Designing a minibinder against an elapid CARD domain-containing protein

The starting design is a 73-residue minibinder with three helices, set against a CARD domain-containing protein from Elapidae. The target sequence may represent just one domain of that protein.

Target sequence: MWLKYYHYLFILGGSFDDKLSREEMRETILSSMTDGRLNHLLDVLRAQQLLPKADYEMITSYPTLTLRTRALIDTCLSLGEQAAETVVTVLSNYICQKS

Starting design: PSEAERTRARRVRLLFGLLILFPYYVKRGVSAEELAEILKAYIRRFAERTGDEEIIRSKERFVDRLVERLRRQ

Modelled complex:
């Protein structure tokens, strides 16, 4: 029952969400992000050779958690599917923990 | 941007959409089996809407791995 209802919502909003979902996605990620969680995520991506050193240095150069998180999200759009899957895996664990 | 770059960006946005759906349904208390079905339906609808059917099996396997981690918690 729930599947059919939300199935319709995602169909109707799919192309519309392309423009808005980036900001909604950022808000969801930011609400769960801490300096420690971001550093852990960046370390995982570097260890798996999914985040180039130059991108790591650029992301960490920003002065605030919000800016670093936004830079990571924007960088992931160009890094590829494996990097994005890693981000989703790590962040879904943080989101579900509800510290 | 090339067609490959656009496809990559769409696929990354698909994956990040899971960060909206996953916590929403976990909060509602759906079973791991229901959650996997919901996320797979999202993937299939995206594939149909965009014509990118090559991702279905690999992303459904990713969903299974993601949901399995939830069962262990």
């Amino acid at each position: 029952m729930w599947l059919k209802y939300y199935h319709y919502l995602f169909i109707l909003g799919g192309s519309f969400d392309d423009k808005l979902s980036r900001e909604e996605m950022r808000e969801t990620i930011l609400s769960s992000m801490t300096d420690g969680r971001l550093n852990h995520l960046l370390d995982v991506l570097r260890a798996q050779q999914l985040l180039p050193k130059a991108d790591y240095e650029m992301i960490t150069s920003y002065p605030t958690l919000t800016l670093r998180t936004r830079a990571l999200i924007d960088t992931c759009l160009s890094l590829g599917e494996q990097a994005a899957e890693t981000v989703v895996t790590v962040l879904s664990n943080y989101i579900c923990q509800k510290s | 941007p090339s067609e490959a770059e656009r496809t990559r960006a769409r696929r990354v946005r698909l994956l990040f959409g899971l960060l909206i759906l996953f916590p929403y349904y976990v909060k509602r208390g759906v079973s791991a089996e229901e959650l996997a079905e919901i996320l797979k339906a999202y993937i299939r609808r995206f594939a149909e809407r965009t014509g990118d059917e090559e991702i279905i099996r690999s992303k459904e396997r990713f969903v299974d791995r993601l949901v399995e981690r939830l069962r262990r918690q």

Binding has not been measured, and every structure and outcome described here comes from computational prediction.

The binder's first helix supplies most of the interface. Its Val12, Leu15, Phe16 and Leu19 lie on a largely nonpolar surface that includes target Met25, Ile29, Leu77, Ala84 and Val88. From the third helix, binder Phe62 and Leu66 also meet target Val88, while binder Arg11, Lys59 and Arg65 form salt bridges with an acidic patch, target Glu81 and Glu85. Each design makes replacements in the best binder so far, called the parent sequence.

What happens with asparagine in place of Gln73, at the binder's C-terminus?

Result: Predicted binding is about the same, and the parent sequence stays. The pose shifts, but neither amide side chain holds a steady contact with the target.

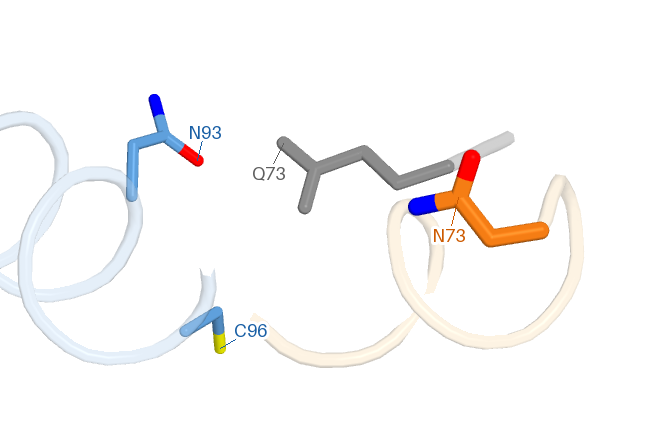
Asparagine (orange) in place of binder Gln73 (gray), with target Asn93 and Cys96 (blue). Throughout, dashed lines are the polar contacts of just the one model drawn; the text follows the consensus of the predictions, so the two can differ.

How does the binder fare with lysine in place of Phe62, in the third helix?

Result: This design is a far poorer predicted binder. The phenylalanine ring rests against target Glu85 and Val88, and with lysine the binder cannot be placed reliably. A positive charge might seem suited to the nearby glutamate, but the site probably needs the ring's broad nonpolar face.

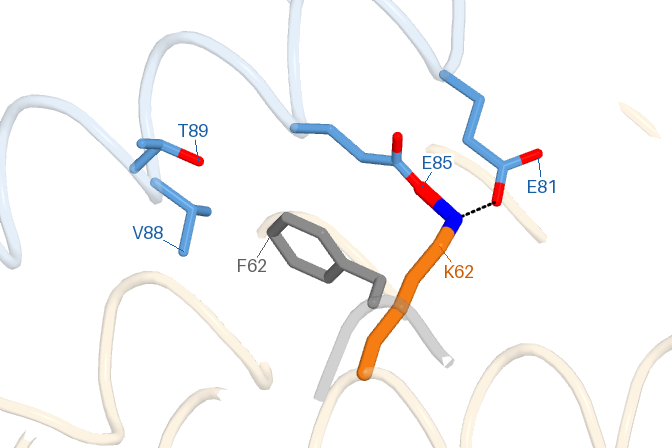
Lysine in place of binder Phe62, with target Glu81, Glu85, Val88 and Thr89.

What about lysine in place of Arg11, in the first helix, with valine in place of Phe62?

Result: The calculation strongly disfavors the pair and finds no dependable arrangement for the complex. Lysine keeps the charge that pairs with target Glu81, and valine stays nonpolar, but both are smaller than the originals. Lost reach at either position could be responsible.

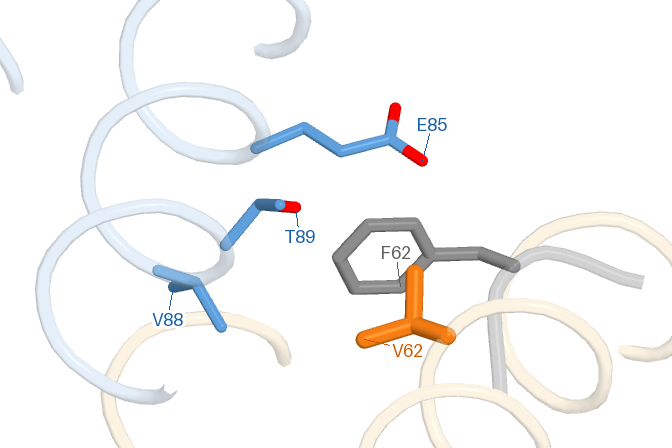
Valine in place of binder Phe62, with target Glu85, Val88 and Thr89.

What comes of phenylalanine in place of both Arg11 and Tyr24, isoleucine in place of Leu21 and histidine in place of Phe62?

Result: The design is a much poorer predicted binder, and its position on the target is uncertain. In the parent sequence, binder Leu21 and Tyr24 touch target Phe10 and Tyr6. Removing the charge at 11 and putting a more polar ring at 62 are plausible costs, though the four effects cannot be separated.

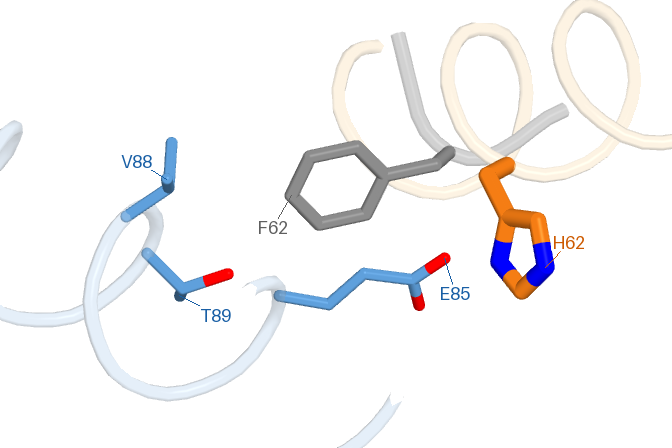
Histidine in place of binder Phe62, overlaid on the parent's pose, with target Glu85, Val88 and Thr89.

What does asparagine in place of Arg11 do alone?

Result: It makes a poorer predicted binder. Asparagine still touches target Glu81, but a hydrogen bond takes over from the salt bridge. The pose shifts, and binder Leu18 leaves target Val88. This glutamate appears to prefer a long, charged partner to a short, neutral one.

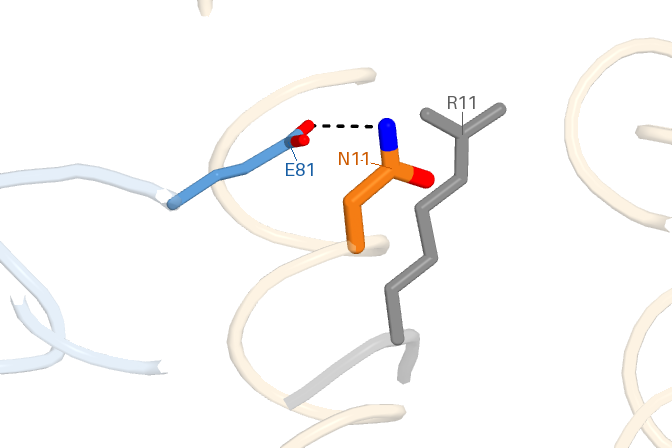
Asparagine in place of binder Arg11, with target Glu81.

What if asparagine in place of Arg11 comes with three second-helix replacements: leucine in place of Ala41, methionine in place of Arg45 and isoleucine in place of Arg49?

Result: The combination is heavily disfavored by the calculation, with no settled binding mode. In the parent sequence, binder Arg45 leans on target Ile11, binder Arg49 grazes the same region, and binder Ala41 has no regular partner. The drop exceeds that from asparagine alone, suggesting that the nonpolar trio adds a cost.

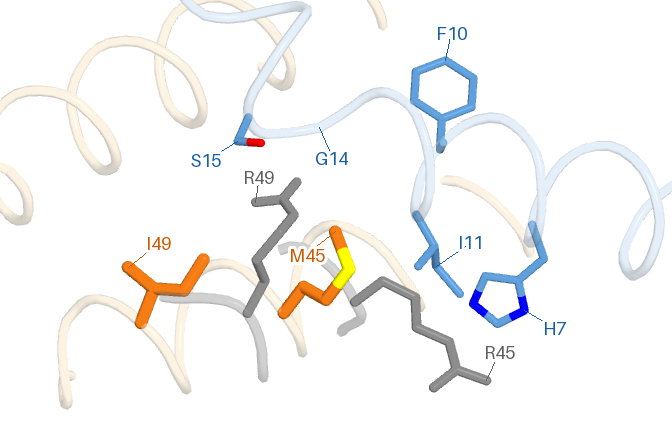
Isoleucine and methionine in place of binder Arg49 and Arg45, overlaid on the parent's pose, with target Phe10, Ile11 and Gly14.

How does alanine in place of Thr50, in the second helix, affect the design?

Result: This is a better predicted binder, and it becomes the parent sequence. Neither residue steadily touches the target, although binder Val12 gains contact with target Cys76, and binder Leu66 with target Thr89. Alanine suits a helix better than threonine does, so the benefit may come indirectly through the binder's fold.

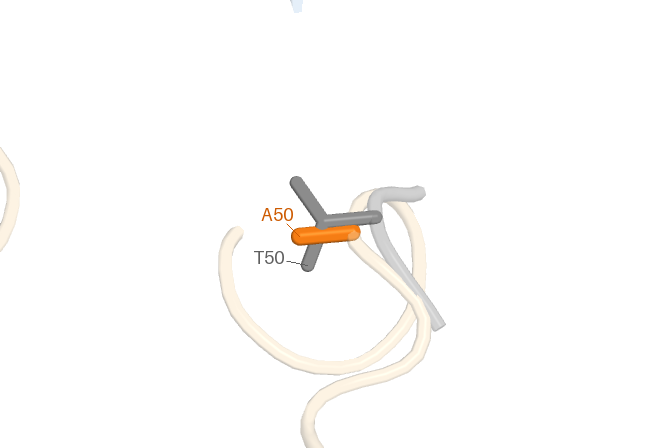
Alanine in place of binder Thr50, with no target residue near enough to draw.

What follows from isoleucine in place of Val12, in the first helix?

Result: The calculation strongly disfavors it. Valine fits against target Cys76, Leu77, Gly80 and Ala84, whereas isoleucine exchanges the cysteine for target Glu81. Binder Arg8 also loses its hydrogen bond to the backbone of target Ser78 and its contact with target Gly80. The site seems too snug for an extra carbon.

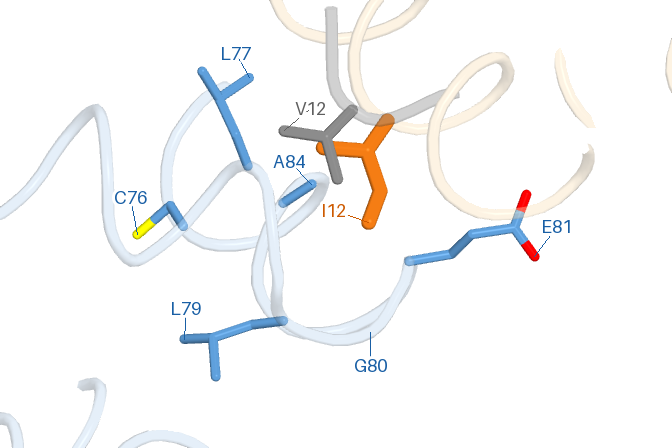
Isoleucine in place of binder Val12, with target Cys76, Leu77, Gly80 and Ala84.

And isoleucine in place of Val12 together with asparagine in place of Gln73?

Result: The design is a poorer predicted binder than the parent sequence. Isoleucine makes the same exchange, and binder Arg8 again loses its hold. The terminal residue merely brushes target Asn93 instead of Cys96, which does not clearly explain why the penalty is smaller this time.

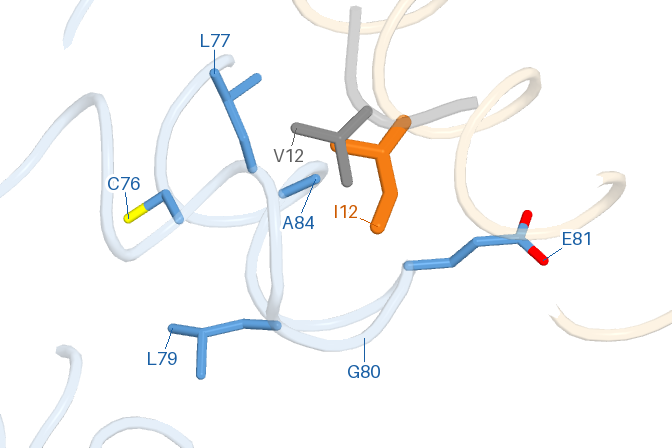
Isoleucine in place of binder Val12, with target Leu77, Gly80, Glu81 and Ala84.

What is the effect of alanine in place of Leu15, one turn along the first helix?

Result: A far poorer predicted binder emerges. Leucine covers target Glu81, Ala84 and Glu85, while alanine hardly reaches the surface. Binder Arg8 loses its contacts, and binder Val12 parts from target Cys76, so leucine's bulk probably helps seat this stretch of helix.

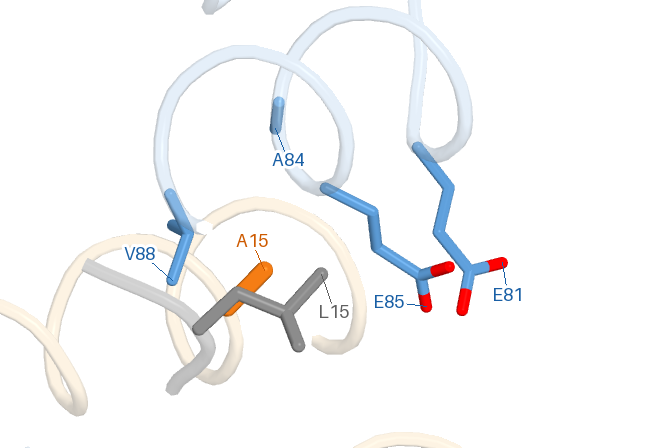
Alanine in place of binder Leu15, with target Glu81, Ala84, Glu85 and Val88.

How does a design with histidine in place of both Leu15 and Tyr24 compare?

Result: It is strongly disfavored by the calculation. Binder His15 keeps leucine's neighbors, and His24 adds a hydrogen bond to target Tyr8, where the current parent's tyrosine has no lasting contact. However, binder Arg8, Val12 and Phe16 lose their links to target Ser78, Cys76 and Ala84, respectively. A polar ring may fit badly at 15, though neither replacement is tested alone.

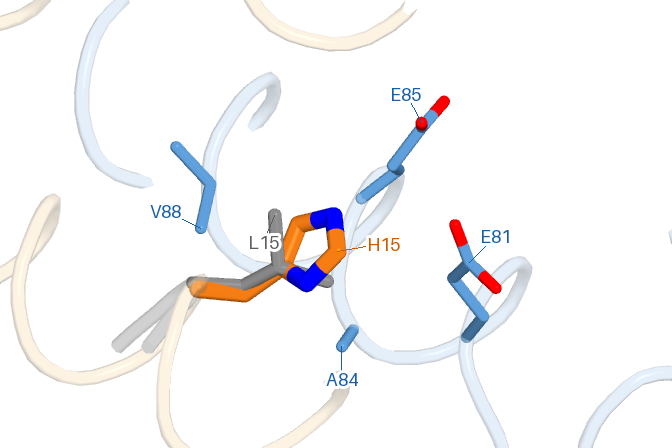
Histidine in place of binder Leu15, with target Glu81, Ala84, Glu85 and Val88.

What if the first helix carries tyrosine in place of both Arg11 and Phe16, and tryptophan in place of both Arg13 and Leu19?

Result: This is a much poorer predicted binder, with no trustworthy placement. In the parent sequence, binder Phe16 nestles among target Met25, Ile73, Cys76, Ala84, Val87 and Val88, and binder Leu19 meets target Ile29, Val88 and Leu91. A hydroxyl and a bulky ring may crowd this nonpolar region, but the arginine replacements, which remove a salt bridge to target Glu81, could also matter.

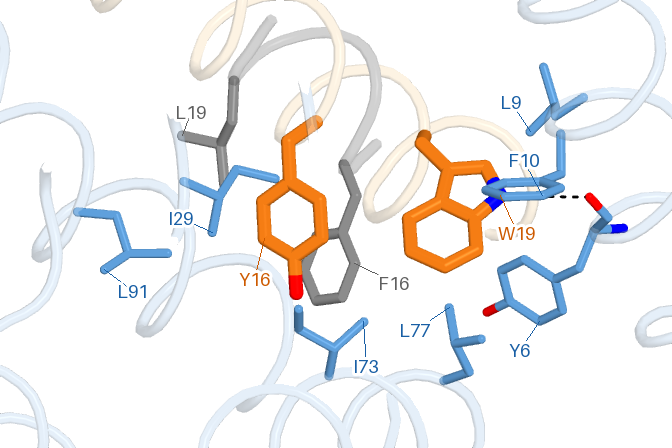
Tyrosine and tryptophan in place of binder Phe16 and Leu19, with target Ile29, Ile73, Leu77 and Leu91.

What happens with glutamine in place of Tyr24, glutamate in place of Arg45, isoleucine in place of Phe62 and arginine in place of Leu70?

Result: The calculation heavily disfavors the design and leaves its docking unresolved. Binder Tyr24 and Arg45 have little contact in the parent sequence, whereas Phe62 lies on target Glu85 and Val88, and binder Leu70 on target Cys96. The replacements at 62 and 70 are therefore the likelier causes.

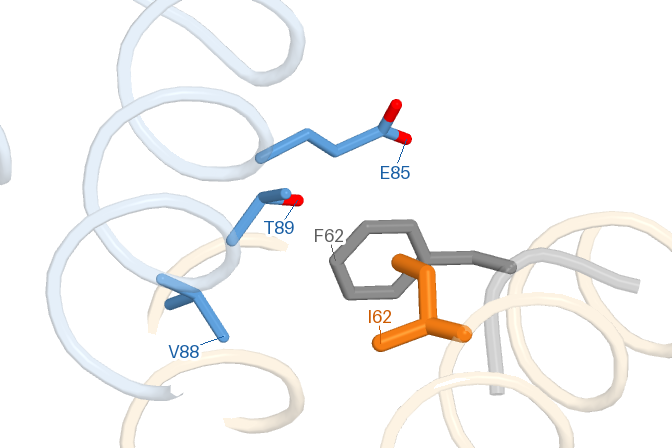
Isoleucine in place of binder Phe62, with target Glu85, Val88 and Thr89.

What about leucine in place of Val12, glutamate in place of Arg13, proline in place of Ala41 and leucine in place of Lys59?

Result: Together they give a far poorer predicted binder, without a well-defined complex. Glutamate could relieve the repulsion between binder Arg13 and target Arg22. Against that, leucine enlarges position 12, proline may disrupt the second helix, and losing binder Lys59 removes salt bridges to target Glu81 and Glu85.

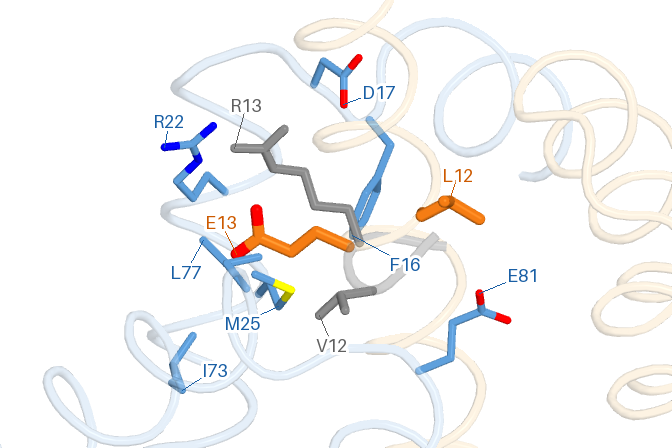
Leucine and glutamate in place of binder Val12 and Arg13, overlaid on the parent's pose, with target Arg22, Met25 and Leu77.

How does the binder respond to valine in place of Ile20, in the first helix, and isoleucine in place of Arg69, in the third?

Result: The pair is favored by the calculation and enters the parent sequence. Binder position 20 moves from target Tyr8, Glu24 and Met25 to Thr28. Position 69 gives up contact with target Thr89 and a hydrogen bond to target Asn93, and now rests on target Ser92, Asn93 and Cys96. Elsewhere, binder Arg13 gains a salt bridge to target Asp18, and binder Gln73 takes over from Leu70 against target Cys96. Compact nonpolar side chains may fit these helical surfaces better, but either replacement could account for the gain.

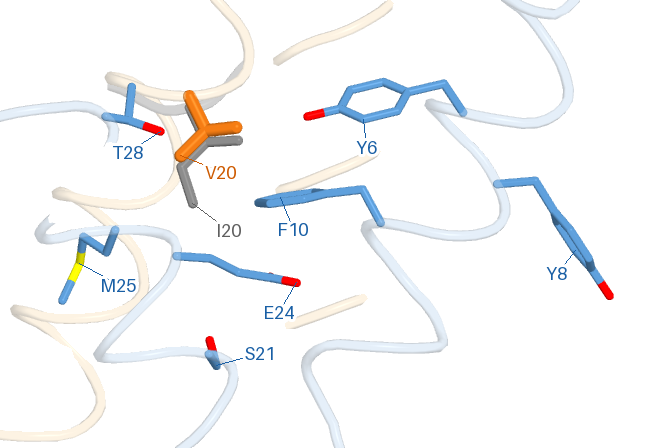
Valine in place of binder Ile20, with target Tyr8, Glu24, Met25 and Thr28.

What does arginine in place of Ser58, in the third helix, do?

Result: Predicted binding is essentially unchanged, so the parent sequence keeps serine. Arginine forms a salt bridge with target Glu81 where serine has no steady partner, and binder Phe16 gains target Ile29. The bridge from binder Arg13 to target Asp18 disappears, perhaps offsetting these additions.

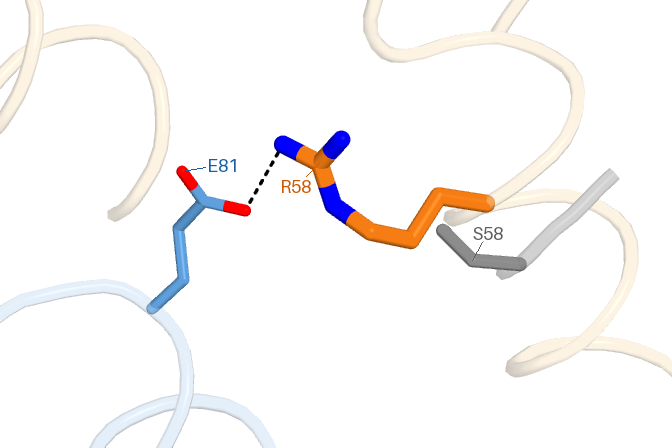
Arginine in place of binder Ser58, with target Glu81.

What comes of histidine in place of Phe22, tryptophan in place of Tyr25, phenylalanine in place of Tyr42 and methionine in place of Phe62?

Result: The design is a much poorer predicted binder, and no convincing pose emerges. In the parent sequence, binder Phe22 covers target Ser92, Ile95 and Cys96, while the two tyrosines touch target His7 and Ile11. The loss is consistent with a need for Phe62, but all four aromatic contacts change at once.

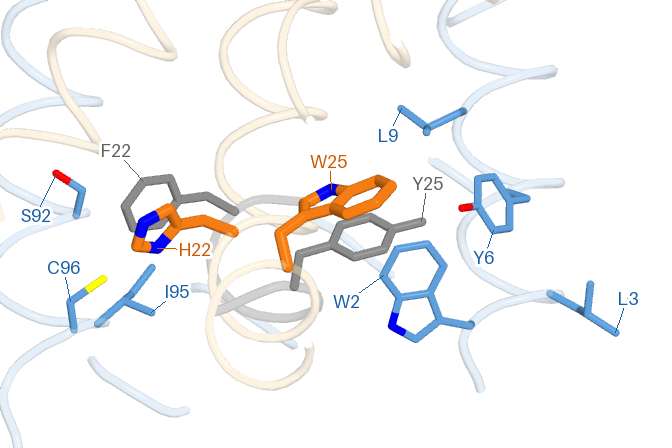
Histidine and tryptophan in place of binder Phe22 and Tyr25, with target Tyr6, Ser92, Ile95 and Cys96.

How does a design fare with lysine in place of both Arg8 and Pro23 and glutamine in place of Arg10, all in the first helix, plus arginine in place of Ser58?

Result: It is a better predicted binder, and all four replacements pass into the parent sequence. Binder Lys23 keeps proline's contact with target Ile95, reaches target Thr28 and hydrogen bonds to target Ser31 and Ser32. Binder Lys8 preserves the backbone hydrogen bond to target Ser78, binder Arg58 pairs with target Glu81, and position 10 still has no steady contact. Binder Val26 and Leu70 gain target Ile95 and Cys96, while binder Leu18 leaves target Val88. Since Arg58 alone changes little, Lys23 is a plausible contributor, adding polar contacts and perhaps regularizing the helix, but no design isolates it.

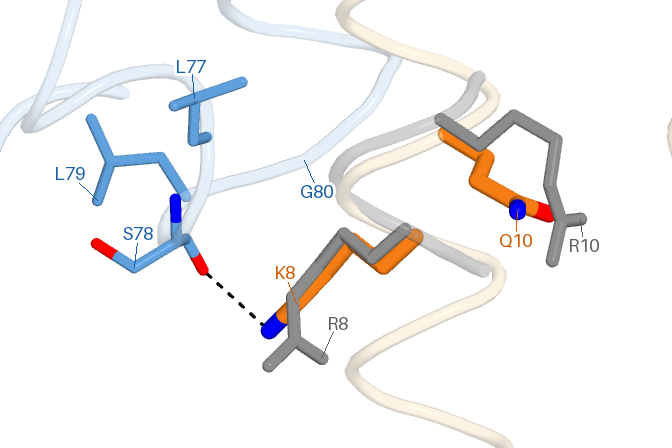
Lysine and glutamine in place of binder Arg8 and Arg10, with target Leu77, Ser78, Leu79 and Gly80.

What is the effect of isoleucine in place of Tyr25 and methionine in place of Gln73?

Result: The calculation strongly disfavors the pair and cannot position the binder with confidence. Binder Tyr25 lies against target His7 and hydrogen bonds to it, while binder Gln73 touches target Cys96. An isoleucine side chain cannot make that bond, which may explain part of the loss, though methionine could contribute too.

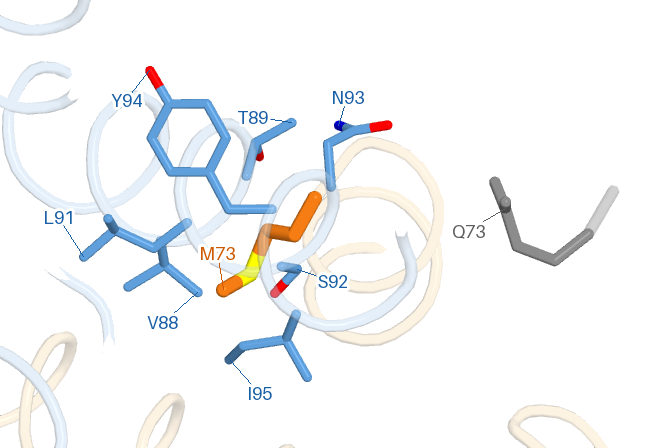
Methionine in place of binder Gln73, overlaid on the parent's pose, with target Ser92, Asn93 and Ile95.

The best design overall is: PSEAERTKAQRVRLLFGLLVLFKYYVKRGVSAEELAEILKAYIRRFAERAGDEEIIRRKERFVDRLVEILRRQ

It carries Lys8, Gln10, Val20, Lys23, Ala50, Arg58 and Ile69. It is a far better predicted binder than the starting design, and its interface is modelled with confidence.

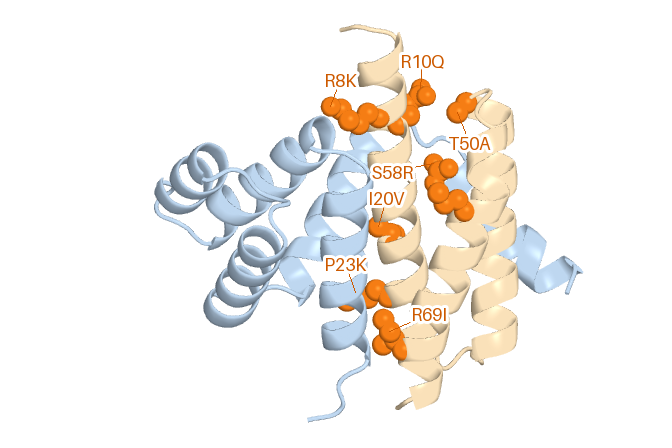
The whole final complex, with the target pale blue, the binder pale orange and side chains that differ from the start as orange spheres.

What does this target want from a binder?

The predictions favor a closely fitted nonpolar face on the binder's first helix: a small valine at 12, leucine at 15 and 19, and phenylalanine at 16 and 22. On the third helix they favor phenylalanine at 62, against target Glu85 and Val88. Around this core, the favored designs offer positive charges from binder Arg11, Lys59 and Arg65 to target Glu81 and Glu85, and a hydrogen bond from arginine or lysine at 8 to the backbone of target Ser78. Alanine at 50 is favored on its own. Support for binder Val20, Ile69 and the hydrogen-bonding Lys23 and Tyr25, as for positions 16, 19, 22 and 59, rests on contacts and combined replacements.

The predictions argue against enlarging binder Val12, shrinking Leu15, neutralizing Arg11 or giving up the ring of Phe62. They also show that an added hydrogen bond or salt bridge need not make a better predicted binder when other contacts are lost along with it.